The target is ureidoglycolate lyase: MRTLTLEPLTAEAFAPWGDVVDAPAPGERPQLEASLAAIDGATAPVLAFNNVAPHALPFEATQMERHNRSSQCFIPLDVSRYVLMVALDVGGKPDMTRLRAFVARGDQAVNYHLGAWHHPMRVLDRPGRFAVLMWTTGRKPDDEEWADLTETVLLVG

The starting binder is a nanobody, numbered sequentially along its chain: EVQLVESGGGLVQPGGSLRLSCAASGFTGSHYADAWFRQAPGKEREGVSGINEMKGYIYYADSVKGRFTISSDNAKNTVYLQMNSLRPEDTAVYYCARDRGSYWALVLEEDFDYWGKGTLVTVSS

Structure prediction before any mutation:
Amino acid sequence: MRTLTLEPLTAEAFAPWGDVVDAPAPGERPQLEASLAAIDGATAPVLAFNNVAPHALPFEATQMERHNRSSQCFIPLDVSRYVLMVALDVGGKPDMTRLRAFVARGDQAVNYHLGAWHHPMRVLDRPGRFAVLMWTTGRKPDDEEWADLTETVLLVG
Amino acid sequence: EVQLVESGGGLVQPGGSLRLSCAASGFTGSHYADAWFRQAPGKEREGVSGINEMKGYIYYADSVKGRFTISSDNAKNTVYLQMNSLRPEDTAVYYCARDRGSYWALVLEEDFDYWGKGTLVTVSS
């Protein structure tokens, strides 16, 4: 078992895996058009509204997932804080030597780029609600790849 | 071979409670969405509740919110539906279903690949 300490989420630190959009100031209008992507038959847009039950820290991570044909944008609607765990790719698996974990504020949206290894969303403090935008193929199995981590990772605050 | 087996159905008076169980066997991996559907006589099958424990999603149909609770026990590979404050309208065959895919604890029956044979719940005086 290895321990991974959460870092504050910033766009610079998250850049290898995706984009971070902070709440805009009045008059600002940040856009993610170039980073929203769908390829290889992922033509069906899905806008989903999720309610995610909270987890306490510390918690264990044993698997990660990725979507090779679609970006996946998470937009907090009513979230205290949430946790992202990501890995770079090595040989089609999460690179256990380059794991990062972040704690995000409830006013930060994230967009995972195509193929970014990530742990399922975990929220803290109270249930969290998100809008999620991605594209699917409309076929089964759809664009969701899972990998077991080669050792359990304990995420700590 | 993969299999889903429901149990716990029966006859119960209005206001009573039942707990349904769905035992899964033969499946590999741990990232499934599980759901309960029901079909009353003469009606289309409808989604009741769903759970994706790995992603932390739970769904309830409006008609059962506050009365039914879905849960899972991964060590036993079993999904439960606790049904409280039962009404005659809850009379139906209840089916357990499992989806390897994604979503989102959805309760559209075309999204589920694996189905149990059902267990009858009768709510009647």

All structures and binding changes here come from computational predictions, not measurements.

What do H31N, K55G and F112Y together do to predicted binding? They impair it severely, and the model cannot place the mutant reliably. In the parent sequence, binder H31 and K55 both rest against target W146, and K55 also touches P120 and forms salt bridges with E65 and E144. Binder F112 only grazes target K140. Losing the lysine's charge is a plausible cause, though it is not tested alone.

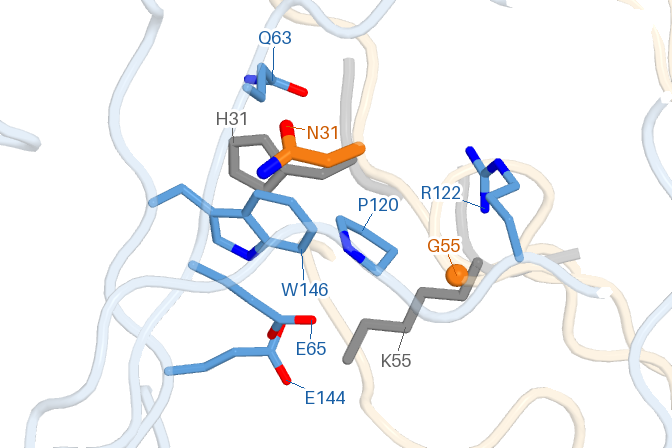
K55G and H31N near target Q63, E65, E144 and W146, with old side chains gray, new ones orange and target residues blue. Dashes in these pictures mark polar contacts in a single prediction; the description keeps to bonds found in a majority of the models.

Is the Y57V, S102N, F112Y mutant a predicted improvement on the parent sequence? No, it is a large step backward, with no dependable binding position. Binder Y57 in CDR2 hydrogen-bonds to target N50 and lies against N50 and V52, while S102 has no consistent contact. Valine is shorter and lacks the hydroxyl, but the other substitutions may share the blame.

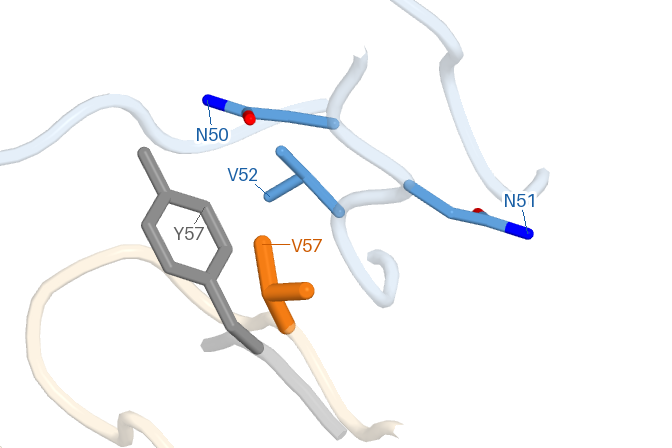
Y57V, overlaid on the parent's pose, beside target N50, N51 and V52.

True or false: the K55D, G56V, D111Y mutant is expected to outperform the parent sequence? False, it falls far short, and its placement is uncertain. K55D puts a negative charge where the binder faces target E65 and E144. Valine may restrict the backbone at G56, which hydrogen-bonds to the backbone of target A53. The third substitution alters a residue whose backbone bonds to target K140.

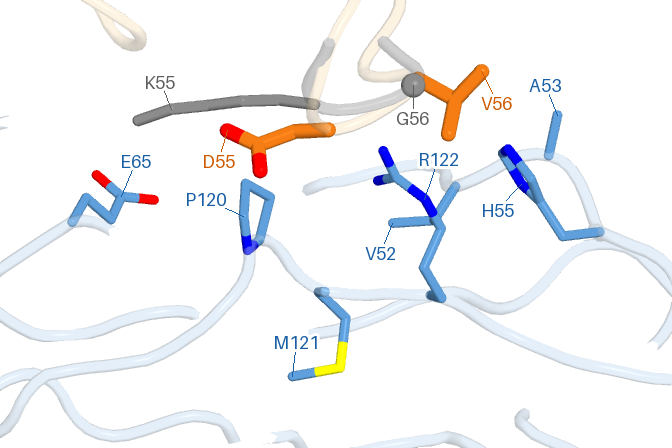
K55D and G56V near target A53, E65, P120 and R122.

Does Y57I alone come out ahead in the prediction? No, it is roughly equal, so the parent sequence stays. Isoleucine still touches target N50 but gives up the hydrogen bond and the V52 contact, and binder K55 loses touch with target P120. The tyrosine's hydrogen bond therefore seems dispensable, at least with a sizeable hydrophobic replacement.

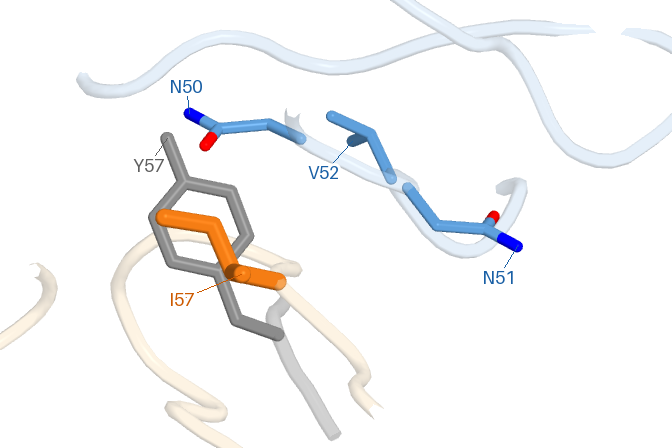
Y57I beside target N50, N51 and V52.

How do Y57N and D113N affect modelled binding? They weaken it greatly, leaving no trustworthy model of the complex. Small, polar asparagine may cover target N50 and V52 poorly, while D113N removes the charge behind a CDR3 salt bridge to target K140. Either loss could matter.

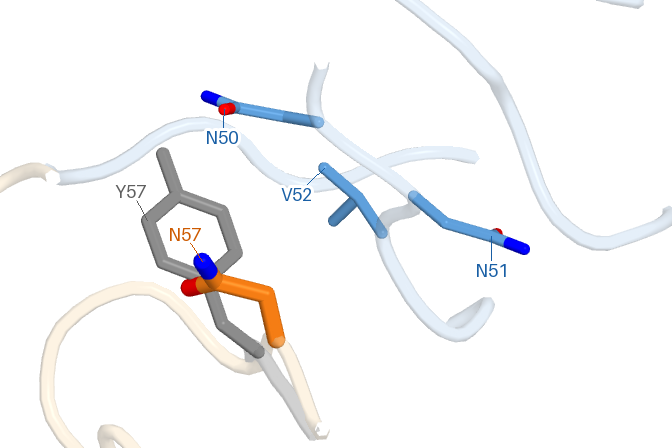
Y57N, overlaid on the parent's pose, beside target N50, N51 and V52.

Is I58Y a predicted improvement? Yes, and it becomes the parent sequence. Binder I58 has no lasting contact, whereas tyrosine lies along target N51, V52 and A53 and makes a backbone-to-backbone hydrogen bond with N51. The broad ring probably helps seat CDR2 against the end of this strand. Elsewhere, binder Y103 gains contact with target D142 and a hydrogen bond to the D143 backbone, while binder S30 loses its bond to target Q63.

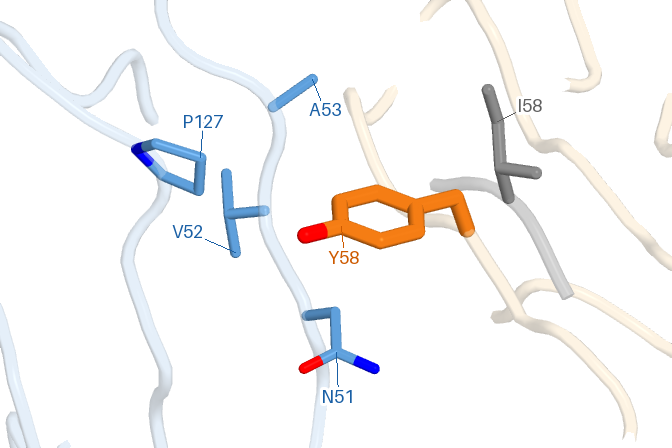
I58Y among target N51, V52, A53 and P127.

True or false: G101S should bind better than the parent sequence in the model? False, it does worse and is dropped. Glycine at this CDR3 position has no regular partner, and serine merely brushes target D142. The bond from binder S30 to target Q63 returns, but binder Y58 loses its packing against target N51 and V52, and binder Y103 leaves target T136. Those distant losses may outweigh the gains.

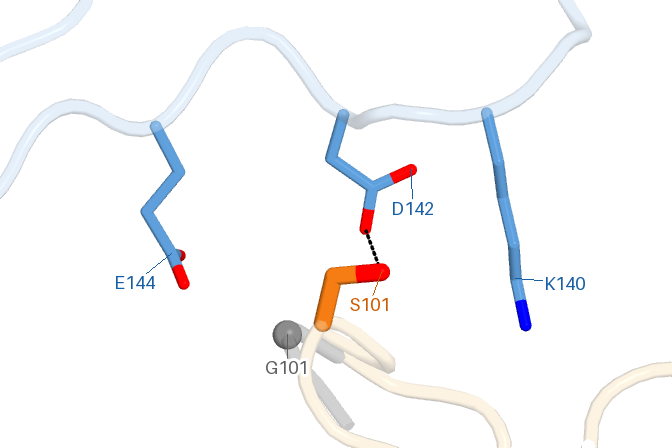
G101S near target K140, D142 and E144.

Do K55F, Y57N and Y103F give a better predicted binder? No, a far worse one that the model cannot dock with confidence. K55F forfeits the salt bridges to target E65 and E144, and Y57N removes the ring from target N50 and V52. Binder Y103, nestled among target H67, M134, T136 and D142 to E144, also hydrogen-bonds to the D143 backbone, and phenylalanine has no hydroxyl to offer there. These effects cannot be separated.

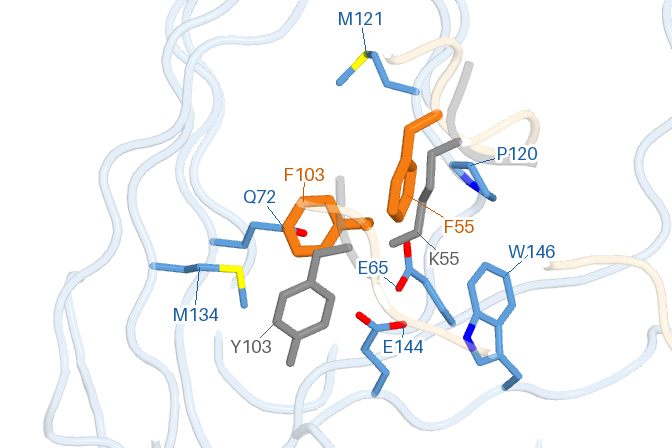
K55F and Y103F near target E65, Q72, P120, M134, E144 and W146.

What happens to predicted binding with M54S, Y103D and W104Y? It improves, and all three are carried forward. Binder S54 keeps the backbone hydrogen bond to target R122 but sheds methionine's contacts with P120 and W146, and binder K55 also leaves W146. Binder Y104 touches target V46 and A48, where tryptophan also reached N50, V132 and M134.

Binder D103 trades tyrosine's broad contact for hydrogen bonds to target H67 and Q72 and a backbone bond to N50, still touching M134. This polar network may make up for sitting near the like charges of target E65 and E144, but no single substitution can claim the gain.

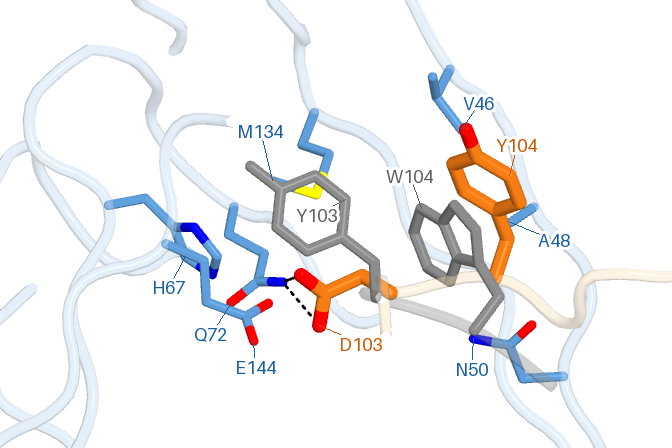
Y103D and W104Y among target V46, A48, N50, H67, Q72, M134 and E144.

Is the N52S, G101S, Y104W mutant a computed improvement? No, it is a step backward. Binder position 52 has no steady partner either way, and position 101 only skims target E144 with either residue. The restored tryptophan touches target V46 and D142 instead of V46 and A48, while binder H31 gains contact with target Q63. These small shifts do not clearly explain the decline.

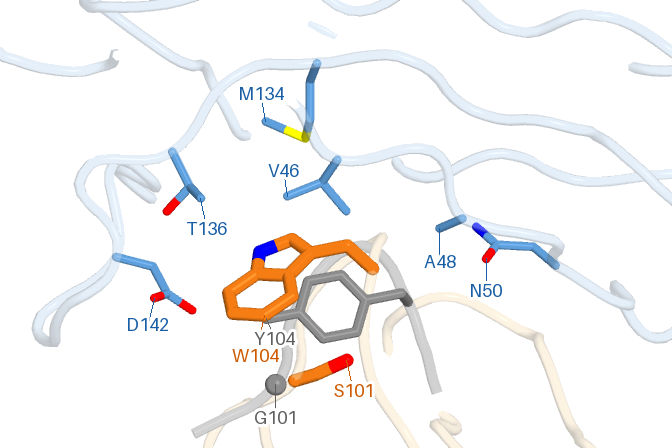
Y104W and G101S near target V46, A48, M134, T136 and D142.

True or false: S54V, Y58T and Y104W are predicted to beat the parent sequence? False, they underperform it by a wide margin. Binder V54 keeps the backbone bond to target R122 and, along with K55, touches target W146. Binder T58 keeps the backbone bond to target N51 but loses the ring's coverage of N51 to A53, and W104 moves from target V46 and A48 to T136 and D142. Given the earlier gain from I58Y, the missing ring is a likely contributor.

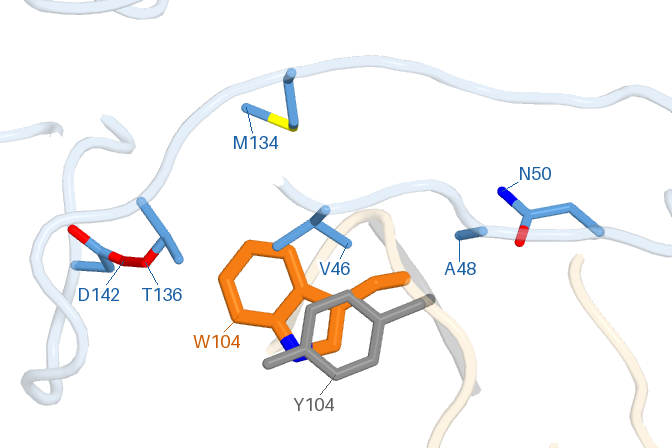
Y104W near target V46, A48, M134, T136 and D142.

Would H31W with Y58R improve on the parent sequence in the model? No, it is much worse, with no convincing bound position. Binder H31 in CDR1 hydrogen-bonds to target Q63 and leans on W146, a spot where tryptophan may be too bulky. Flexible, charged arginine may also be a poor stand-in for the ring against target N51 to A53.

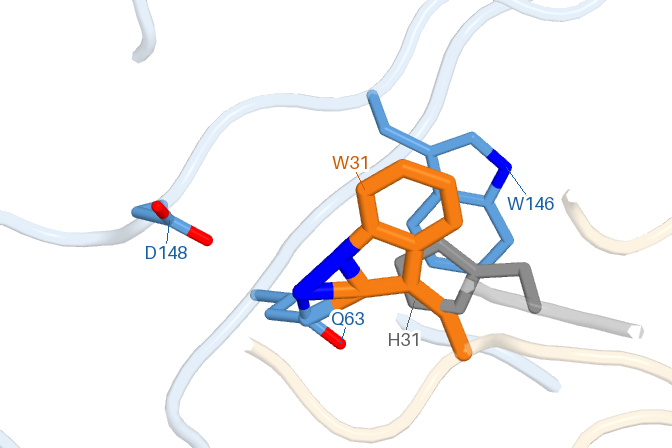
H31W beside target Q63, W146 and D148.

What do R100H and G101S do to expected binding? They enhance it, and this mutant becomes the parent sequence. Binder R100 has no stable contact, but histidine settles against target K140 and P141, plausibly helped by carrying less positive charge near the lysine. Binder S101 now hydrogen-bonds to target E144, which glycine only skimmed. G101S appears in two earlier mutants that fared worse, so its value may depend on its neighbors, and R100H is not tested alone.

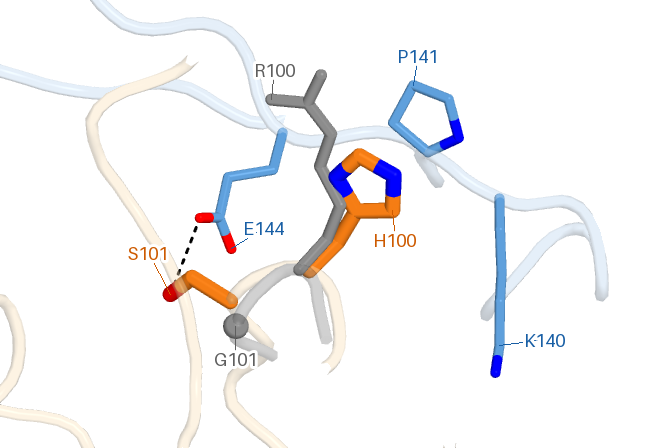
R100H and G101S beside target K140, P141 and E144.

Is the S54D, G56V mutant a predicted improvement? No, it is a major setback, and its position on the target is unresolved. Binder S54 bonds through its backbone to target R122 and, in this parent, touches W146, where a charged side chain may be unwelcome. Both mutants containing G56V fare very poorly, suggesting that the backbone bond to target A53 favors glycine, though other substitutions accompany it each time.

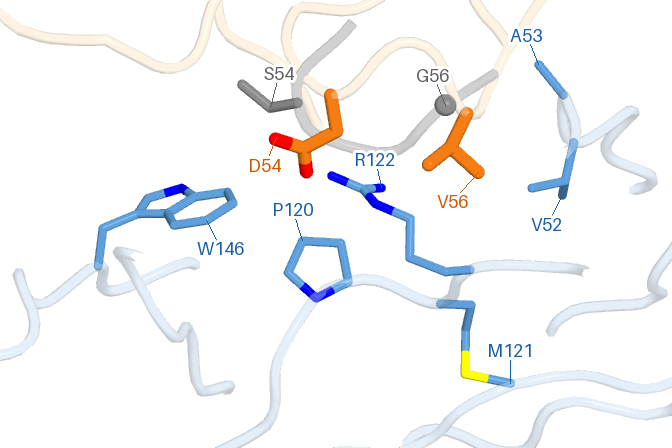
G56V and S54D, overlaid on the parent's pose, near target A53, P120, R122 and W146.

True or false: A33S, Y57I and L106Y are expected to outperform the parent sequence? False, the two roughly tie, and the parent stays. Binder positions 33 and 106 make no sustained target contact before or after. As earlier, I57 keeps touching target N50 while losing the hydrogen bond and V52, at little apparent cost.

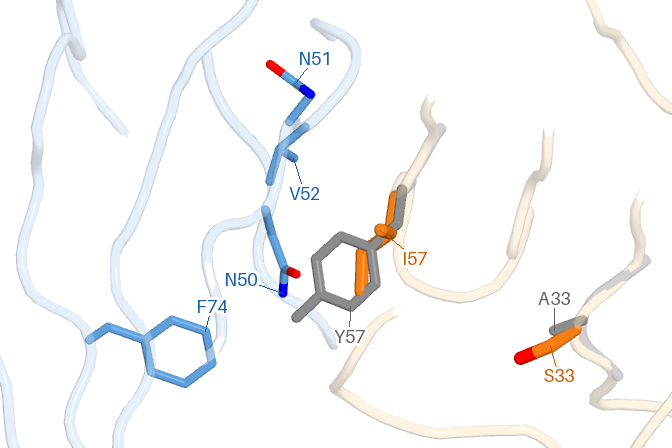
Y57I and A33S, shown with target N50, N51, V52 and F74.

The best design overall is the mutant that added R100H and G101S to the earlier I58Y, M54S, Y103D and W104Y. It is predicted to bind far better than the starting nanobody, with a confidently modelled interface.

Its sequence is: EVQLVESGGGLVQPGGSLRLSCAASGFTGSHYADAWFRQAPGKEREGVSGINESKGYYYYADSVKGRFTISSDNAKNTVYLQMNSLRPEDTAVYYCARDHSSDYALVLEEDFDYWGKGTLVTVSS

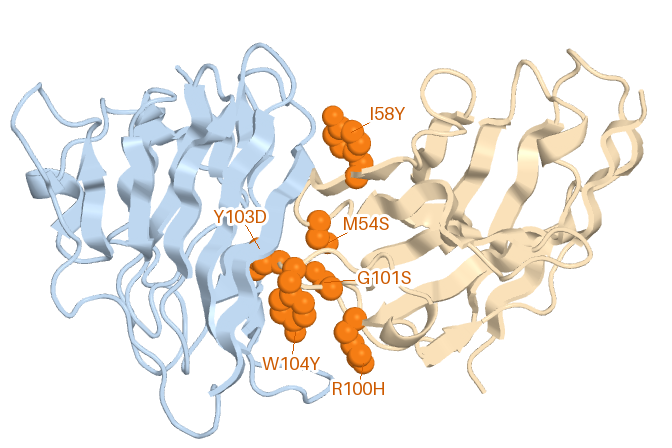
The final complex, with the target pale blue, the binder pale orange and side chains that differ from the start as orange spheres.

The predictions favor a binder whose CDR2 follows target N50 to A53, with tyrosine at 58, glycine at 56 and tyrosine or isoleucine at 57. Binder K55 supplies a positive charge for target E65 and E144, small S54 bonds through its backbone to target R122, and H31 meets target Q63 and W146.

In CDR3, the favored design holds target K140 with the acidic D99 and D113, the D111 backbone and the H100 ring. Small polar side chains at 101 and 103 hydrogen-bond to target E144 and to H67 and Q72, respectively. Binder Y104 ends up against target V46 and T136, with a hydrogen bond to D142.

The predictions argue against removing the charge at binder 55 or 113, putting valine at 56, placing valine or asparagine at 57, giving up the ring at 58, or returning tryptophan to 104. These warnings all come from combined substitutions, so each is less certain than the predicted benefit of tyrosine at 58, which is tested alone.